Substitutions in a minibinder against single-stranded DNA-binding protein

Target, single-stranded DNA-binding protein: MTINTVIFSGNLGGDCTTRSTTSGKLIATFSLPVKQGYGEHEKISWVQCRMFGAKAEKLPIYLTRGTKVTVIGQFLLESWTDKDGTEKTTAVVLVNEIDFSSKQENKPQQNQPLASQSGNVTSGSFYDDEIPF

Starting binder, 70 residues: HVPSEEELKRILQEIQFRIEDAVLDMFDELGIDSEQEQMEIMMMFMKMFNEFKLEAWAIWDKALEEEENQ

Folding the sequences together gives this model.
């Protein structure tokens, strides 16, 4: 097992999109501009974020253009060739964790089944207090 | 027939989605519940399919070049 972890923050470039599988599962995709530098030397690298599982079912309604998020996930490059014969690459992140760091618009809260909240019972919160930046 | 760049993009995206669908179903069928294992398996698929896409684009580029030289 090797380490492949990236952490990126940015404001969504467009609304998150979803596609439904034949079995009814969702795959969600959004683009995130990752900034480097400052002022007139700032550069932007666009990464494509993909989600599946519970995140892809619950989060896309909150992932609108301009929403600021921080993603933690695994990185890969995807390649393709444009019609000029130039090879292009796209940075892709398969999202493991996502945090919303911007203000949210007021939205109606939906009732959630309590079964989805059973995960914070054990030692994980204990170790969170000891993890450095 | 040589598809347009946009047609090939769409076809490859659809194939990728269908394989991702099958991978997600495999997690259920085999009882793979670990998020870490699911992420590793999905990454494996995505890397493998990227190599397939590179070959498909290379074939397309050659086919397009031959069409233009006629």

The binder lays two helices across a site made mostly of strands. The target offers a hydrophobic surface at Ile27, Phe52, Leu76 and Leu94, charged groups at Arg19, Lys25, Arg50, Lys55 and Glu78, and an exposed stretch from Ser79 to Lys83. All structures and binding outcomes here are computed, not measured. Each variant is built on and compared with the template, the best design so far.

Variant 1. The thing to know about aspartate in place of Glu20, alanine in place of Met42, arginine in place of Leu54 and phenylalanine in place of Leu64 is that together they weaken the predicted interaction. The variant cannot be placed reliably on the target. In the template, Glu20 pairs with target Arg50 and Met42 covers target Phe52 and Leu94, so shorter side chains may fall short of these partners.

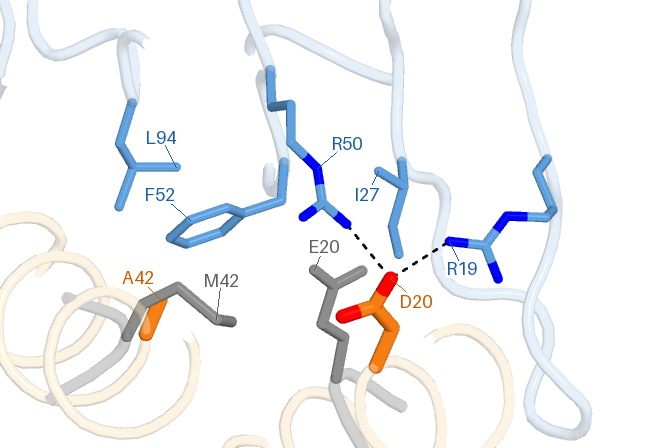
Aspartate at 20 and alanine at 42 near target Arg50, Phe52 and Leu94, with old side chains gray, new ones orange and target residues blue. Only one of the repeated predictions is pictured each time, with dashes for its possible hydrogen bonds; the text follows the consensus of the predictions, so the two can differ.

Variant 2. Scoring leucine in place of Glu40 suggests poorer binding. Glu40 only grazes target Met1 and the variant's position is uncertain, so the contacts offer no explanation.

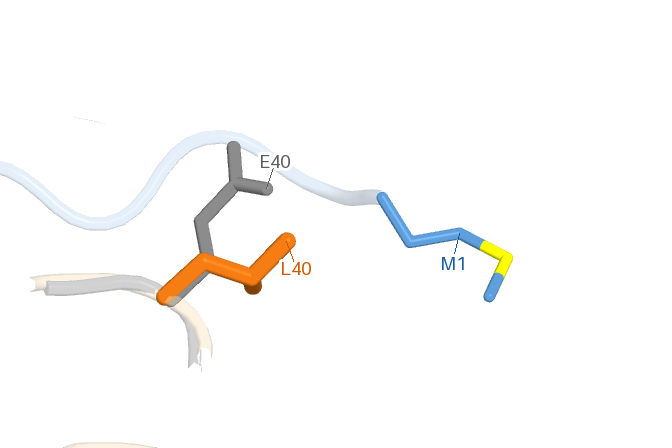
Leucine in place of Glu40, near target Met1.

Variant 3. Benchmarked against the template, a variant with tyrosine in place of Phe17, glutamate in place of Met46, serine in place of Lys53 and asparagine in place of Trp57 ranks far lower for predicted binding. No dependable complex emerges. Met46 rests on target Leu76 and Leu94, where burying a carboxylate should be costly, and serine cannot keep the salt bridge from Lys53 to target Glu78. Neither effect is isolated.

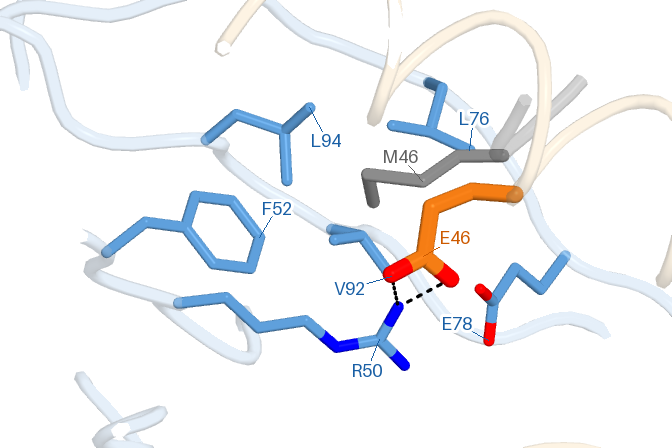
Glutamate in place of Met46, near target Leu76 and Leu94.

Variant 4. Asparagine in place of Leu24, phenylalanine in place of Met39, lysine in place of Glu40 and glutamate in place of Leu54 greatly weaken modelled binding. The binding mode is again unresolved. One possible cost is a polar amide where Leu24 meets target Ile27 and Phe52.

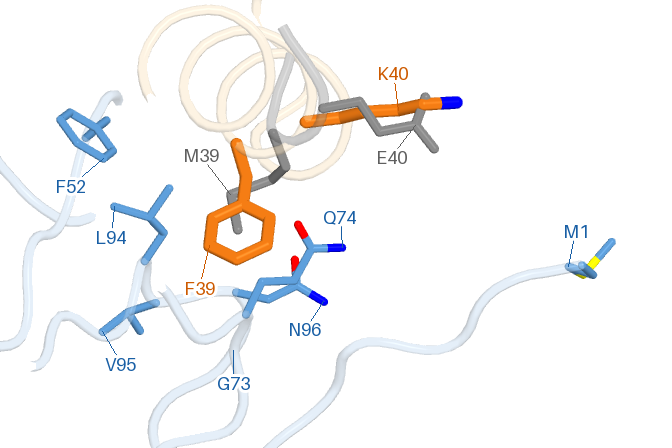
Phenylalanine at 39 and lysine at 40, near target Met1, Phe52 and Leu94.

Variant 5. The thing to know about methionine in place of Leu24 is that it weakens the predicted interaction. Leucine fits against target Lys25, Ile27 and Phe52, while the variant has no trustworthy placement. Methionine is also hydrophobic, so leucine's branched shape may matter.

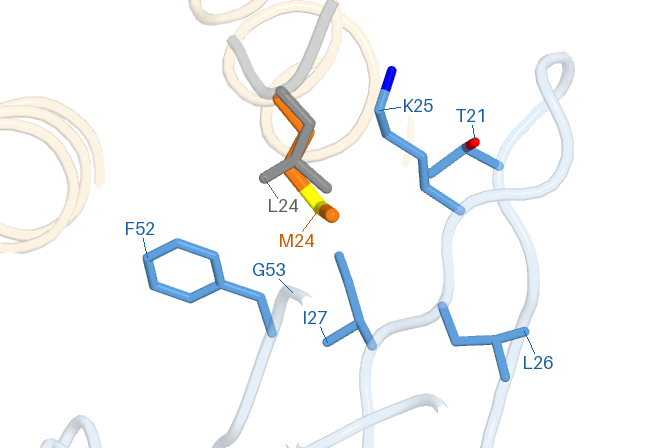
Methionine in place of Leu24, near target Lys25, Ile27 and Phe52.

Variant 6. Scoring histidine in place of Asp21, valine in place of Gln36, tyrosine in place of Met42 and tyrosine in place of Trp60 suggests much poorer binding. The model settles on no firm arrangement. Histidine may disrupt the hydrogen bonds from Asp21 to target Thr22, and a rigid ring at 42 may fit poorly against target Phe52 and Leu94.

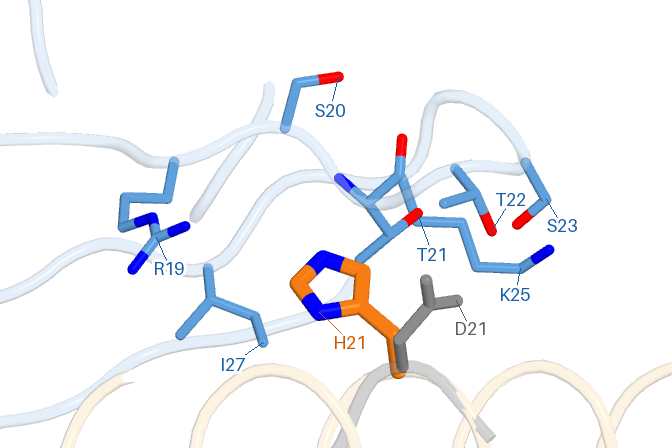
Histidine in place of Asp21 near target Thr21 and Thr22, with the variant overlaid on the template's pose.

Variant 7. Against the template, histidine in place of Gln16, tryptophan in place of Leu24, glutamine in place of Asp28 and tyrosine in place of Glu35 rank far lower for predicted binding. The resulting complex is too uncertain to read. The substitutions remove the acids that pair with target Lys25 and Lys55, and tryptophan may crowd the space at 24.

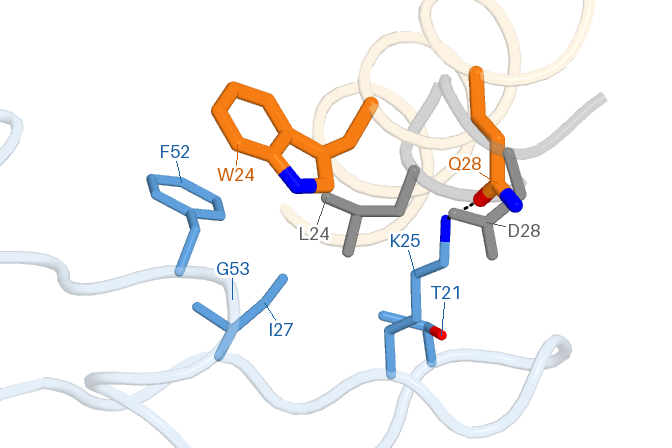
Tryptophan at 24 and glutamine at 28, near target Lys25, Ile27 and Phe52.

Variant 8. Asparagine in place of Trp57 greatly improves predicted binding. Tryptophan lies against target Trp80 and Thr81. Asparagine keeps the Trp80 contact and hydrogen bonds to the Thr81 backbone. On the first helix, Leu8 and Leu12 now reach target Trp80 and Glu5 hydrogen bonds to it, although Asn50 loses its bond to the target Ser79 backbone. The smaller side chain probably lets Trp80 settle between the helices. Variant 3 also carries this substitution, so its other changes apparently mask the benefit. Asn57 enters the template.

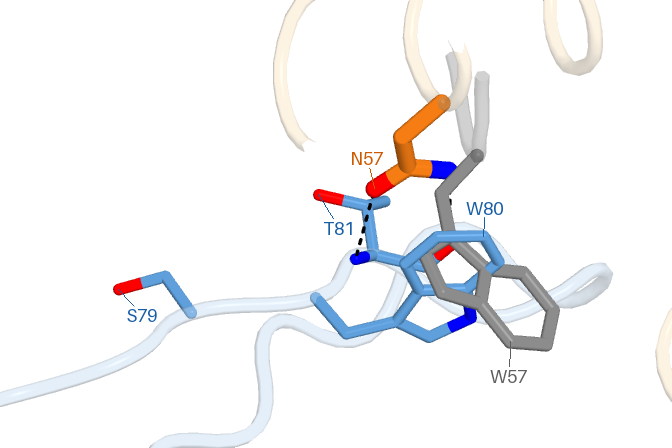
Asparagine in place of Trp57, near target Ser79, Trp80 and Thr81.

Variant 9. The thing to know about alanine in place of Leu54 and leucine in place of Asn57 is that they sharply weaken the predicted interaction. Alanine loses leucine's contact with target Ser79. Leu57 leaves target Trp80 and merely brushes Thr81, with no side-chain group to bond to its backbone. Either loss could account for the drop.

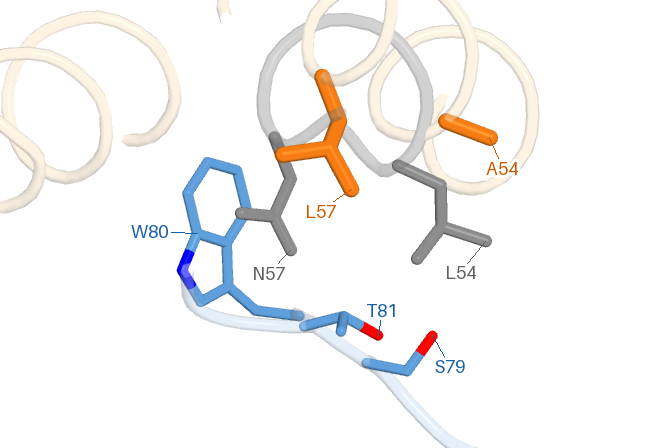
Alanine at 54 and leucine at 57, near target Ser79, Trp80 and Thr81.

Variant 10. Scoring lysine in place of Glu5 and aspartate in place of Gln16 suggests much poorer binding. Glu5 hydrogen bonds to target Trp80 and the Lys83 backbone. Lysine gives up both bonds and reaches the target Asp82 backbone instead. Asp16 puts a negative charge close to target Glu78, so repulsion may add to the cost.

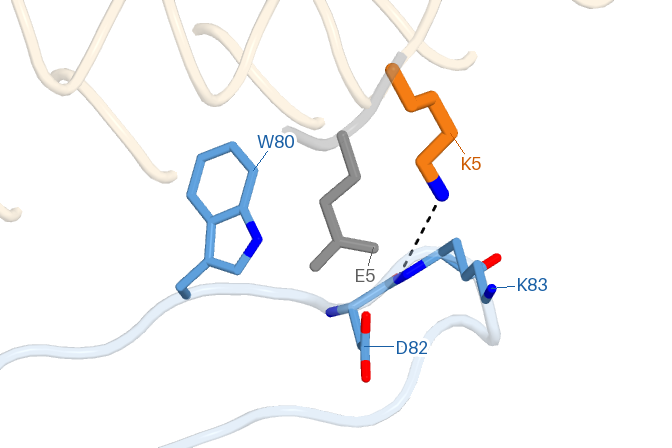
Lysine in place of Glu5, near target Trp80, Asp82 and Lys83.

Variant 11. Benchmarked against the template, alanine in place of Arg18 and leucine in place of Asp61 rank higher for predicted binding. Position 18 has no lasting target contact in either form. Asp61 skims target Thr81 and Asp82, whereas leucine packs against Thr81 and removes an acid from beside an acid, a plausible gain. Glu20 and Asp21 also take over from Glu14 in pairing with target Arg19, but the same shift occurs in variant 9 and cannot by itself explain the result. Both substitutions are kept.

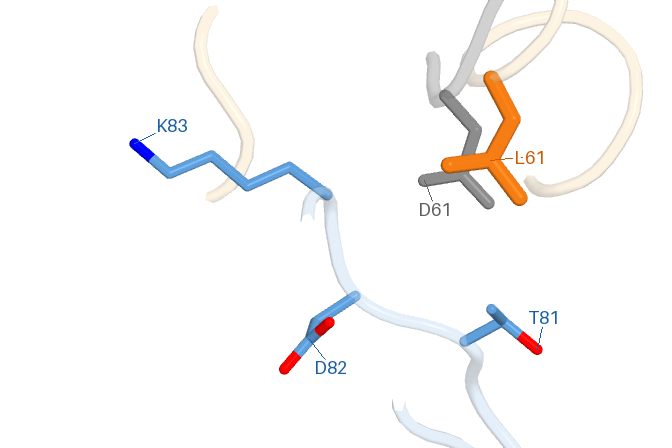
Leucine in place of Asp61, near target Thr81, Asp82 and Lys83.

Variant 12. Valine in place of Lys9 has essentially no effect on predicted binding. Both side chains lie against target Trp80, suggesting that this contact needs nonpolar carbon more than charge. The template keeps lysine.

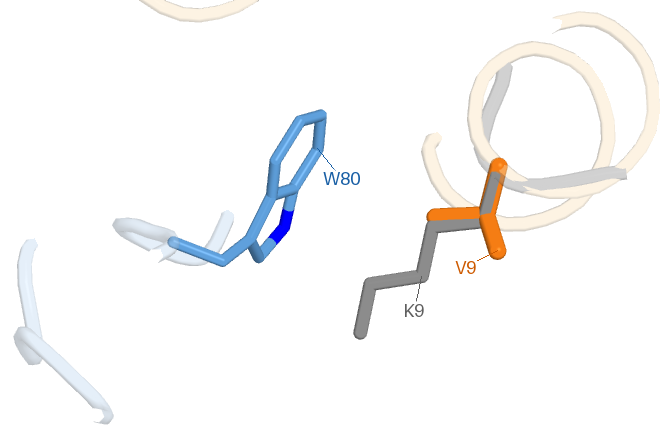
Valine in place of Lys9, near target Trp80.

Variant 13. The thing to know about asparagine in place of both Glu5 and Leu61 is that it greatly weakens the modelled interaction. Asn5 still bonds to target Trp80, but its backbone partner moves from target Lys83 to Thr81. Asn61 loses leucine's close fit to Thr81, and Trp60 comes away from target Trp80 and Lys83. The loss of packing may outweigh the new polar contact.

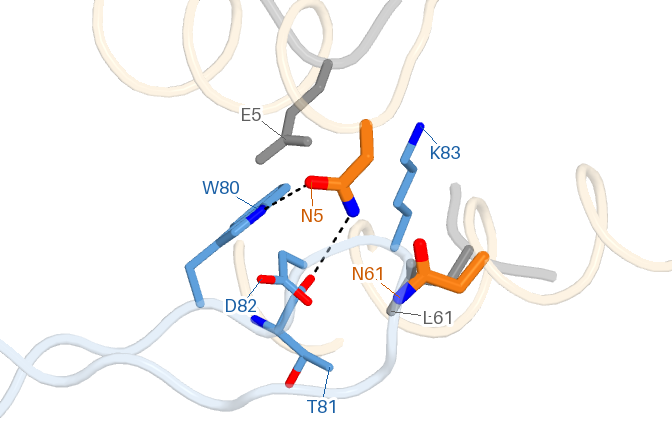
Asparagine at 5 and 61, near target Trp80, Thr81, Asp82 and Lys83.

Variant 14. Scoring aspartate in place of Glu20, methionine in place of Gln38, arginine in place of Met43 and arginine in place of Lys53 suggests poorer binding. Asp20 loses the salt bridge to target Arg19, and Arg53 exchanges the bridge to target Glu78 for a bond to the Ser79 backbone. Arg43 loses target Leu94, while Met38 keeps target Phe52. Retaining a charge evidently does not guarantee retaining its partner.

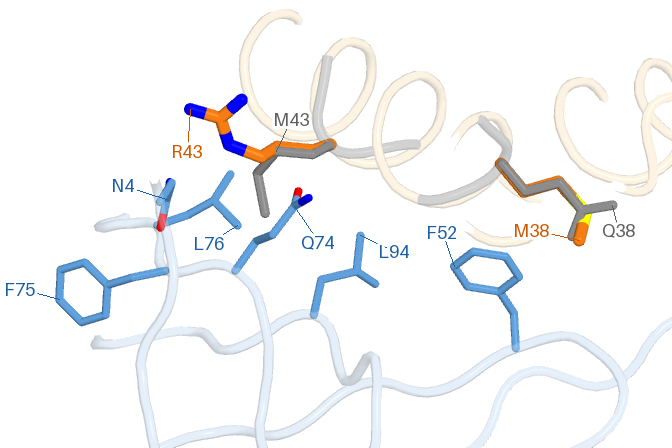
Methionine at 38 and arginine at 43, near target Phe52, Gln74, Leu76 and Leu94.

Variant 15. Against the template, arginine in place of Glu40 ranks about equally for predicted binding. Glutamate brushes target Gln74 and arginine brushes target Met1, consistent with a peripheral position that tolerates either charge. The template is unchanged.

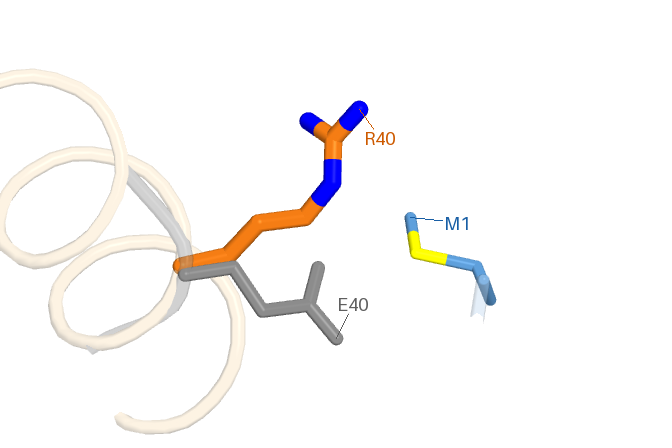
Arginine in place of Glu40, near target Met1.

Variant 16. Arginine in place of Gln16, methionine in place of Asp25, arginine in place of Glu40 and tyrosine in place of Phe49 improve predicted binding. The target's C-terminal tail joins the interface. Arg16 bonds to the target Pro132 backbone and lies against target Arg50 despite their like charges. Tyr49 meets target Phe133, which Phe49 does not, while Lys9, Leu12 and Gln13 also engage the tail. Met25 gives up aspartate's links to target Ser23 and Lys25. Arg40 has no stable contact and is neutral alone. The tail contacts probably supply the gain, though no single substitution can be credited. All four are carried forward.

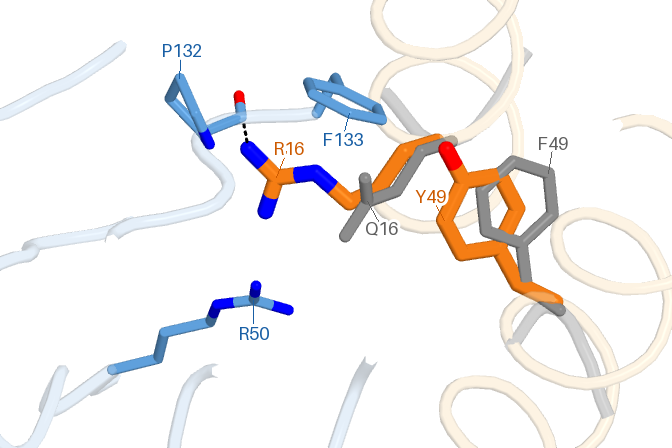
Arginine at 16 and tyrosine at 49, near target Arg50, Pro132 and Phe133.

Variant 17. The thing to know about isoleucine in place of Gln13 and arginine in place of Met42 is that they sharply weaken the predicted interaction. Isoleucine touches target Ile131 and Phe133 but cannot keep glutamine's bond to the Pro132 backbone. Arg42 retains target Phe52 but loses Leu94, bringing charge to a hydrophobic surface. The salt bridges to target Arg19 also disappear, so several losses may contribute.

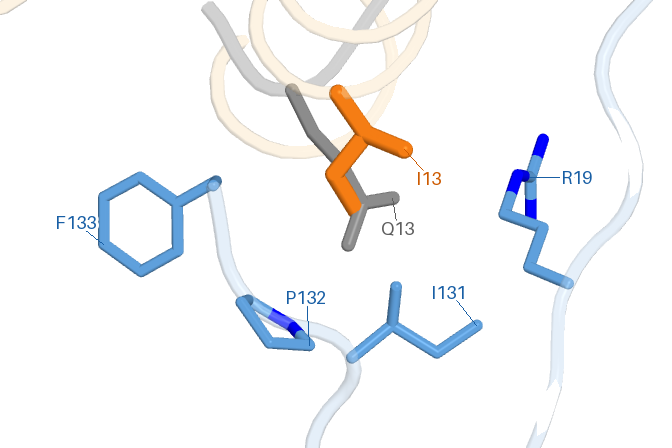
Isoleucine in place of Gln13, near target Ile131, Pro132 and Phe133.

Variant 18. Scoring phenylalanine in place of Met39 suggests roughly unchanged binding. The ring keeps target Leu94, Val95 and Asn96 and trades Phe52 for Gln74, while Glu35 loses its bridge to target Lys55. Either hydrophobic side chain seems acceptable, and the template keeps methionine.

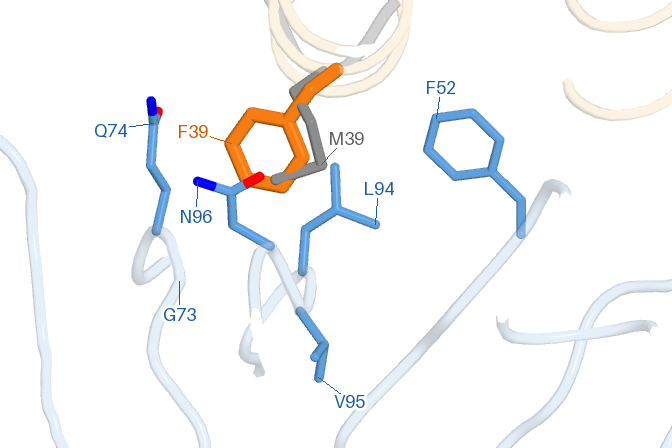
Phenylalanine in place of Met39, near target Phe52, Gln74, Leu94 and Asn96.

The best design is variant 16, with Arg16, Ala18, Met25, Arg40, Tyr49, Asn57 and Leu61. Its modelled interface is confident, and its predicted binding is far better than the starting binder's.

Final binder: HVPSEEELKRILQEIRFAIEDAVLMMFDELGIDSEQEQMRIMMMFMKMYNEFKLEANAIWLKALEEEENQ

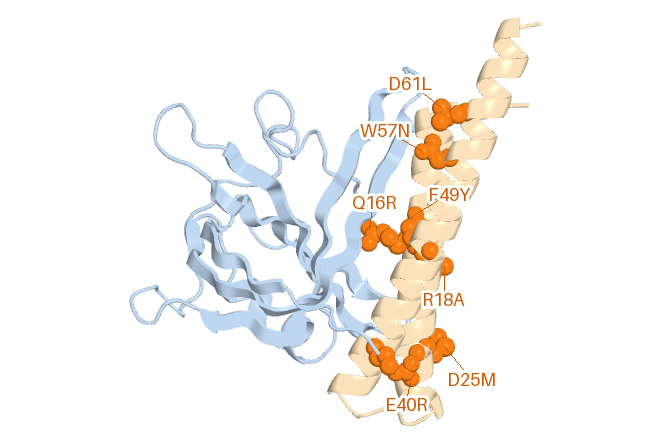
The final complex, with the target pale blue, the binder pale orange and side chains that differ from the start as orange spheres.

The predictions favor a hydrophobic center, with binder Leu24 on target Ile27 and Phe52, and methionines at 39, 42, 43 and 46 around target Leu94. Position 39 also accepts phenylalanine. Around this center, they favor keeping binder Glu20 and Asp21 opposite target Arg19, Asp28 opposite target Lys25, and Lys53 opposite target Glu78.

The clearest single preference is asparagine over tryptophan at binder position 57, where it bonds to the target Thr81 backbone and appears to leave room for target Trp80. Binder Glu5, Leu8, Leu12, Leu54, Trp60 and Leu61 complete that region. The best model also holds the target's tail, with binder Gln13 and Arg16 bonding to its backbone and Tyr49 against Phe133.

The predictions argue against replacing binder Leu24 or putting leucine at 40. Less directly, because these changes come in combinations, they argue against charge in the hydrophobic center, shortening Glu20, an acid at 16, and losing the backbone bonds made from 13 and 57.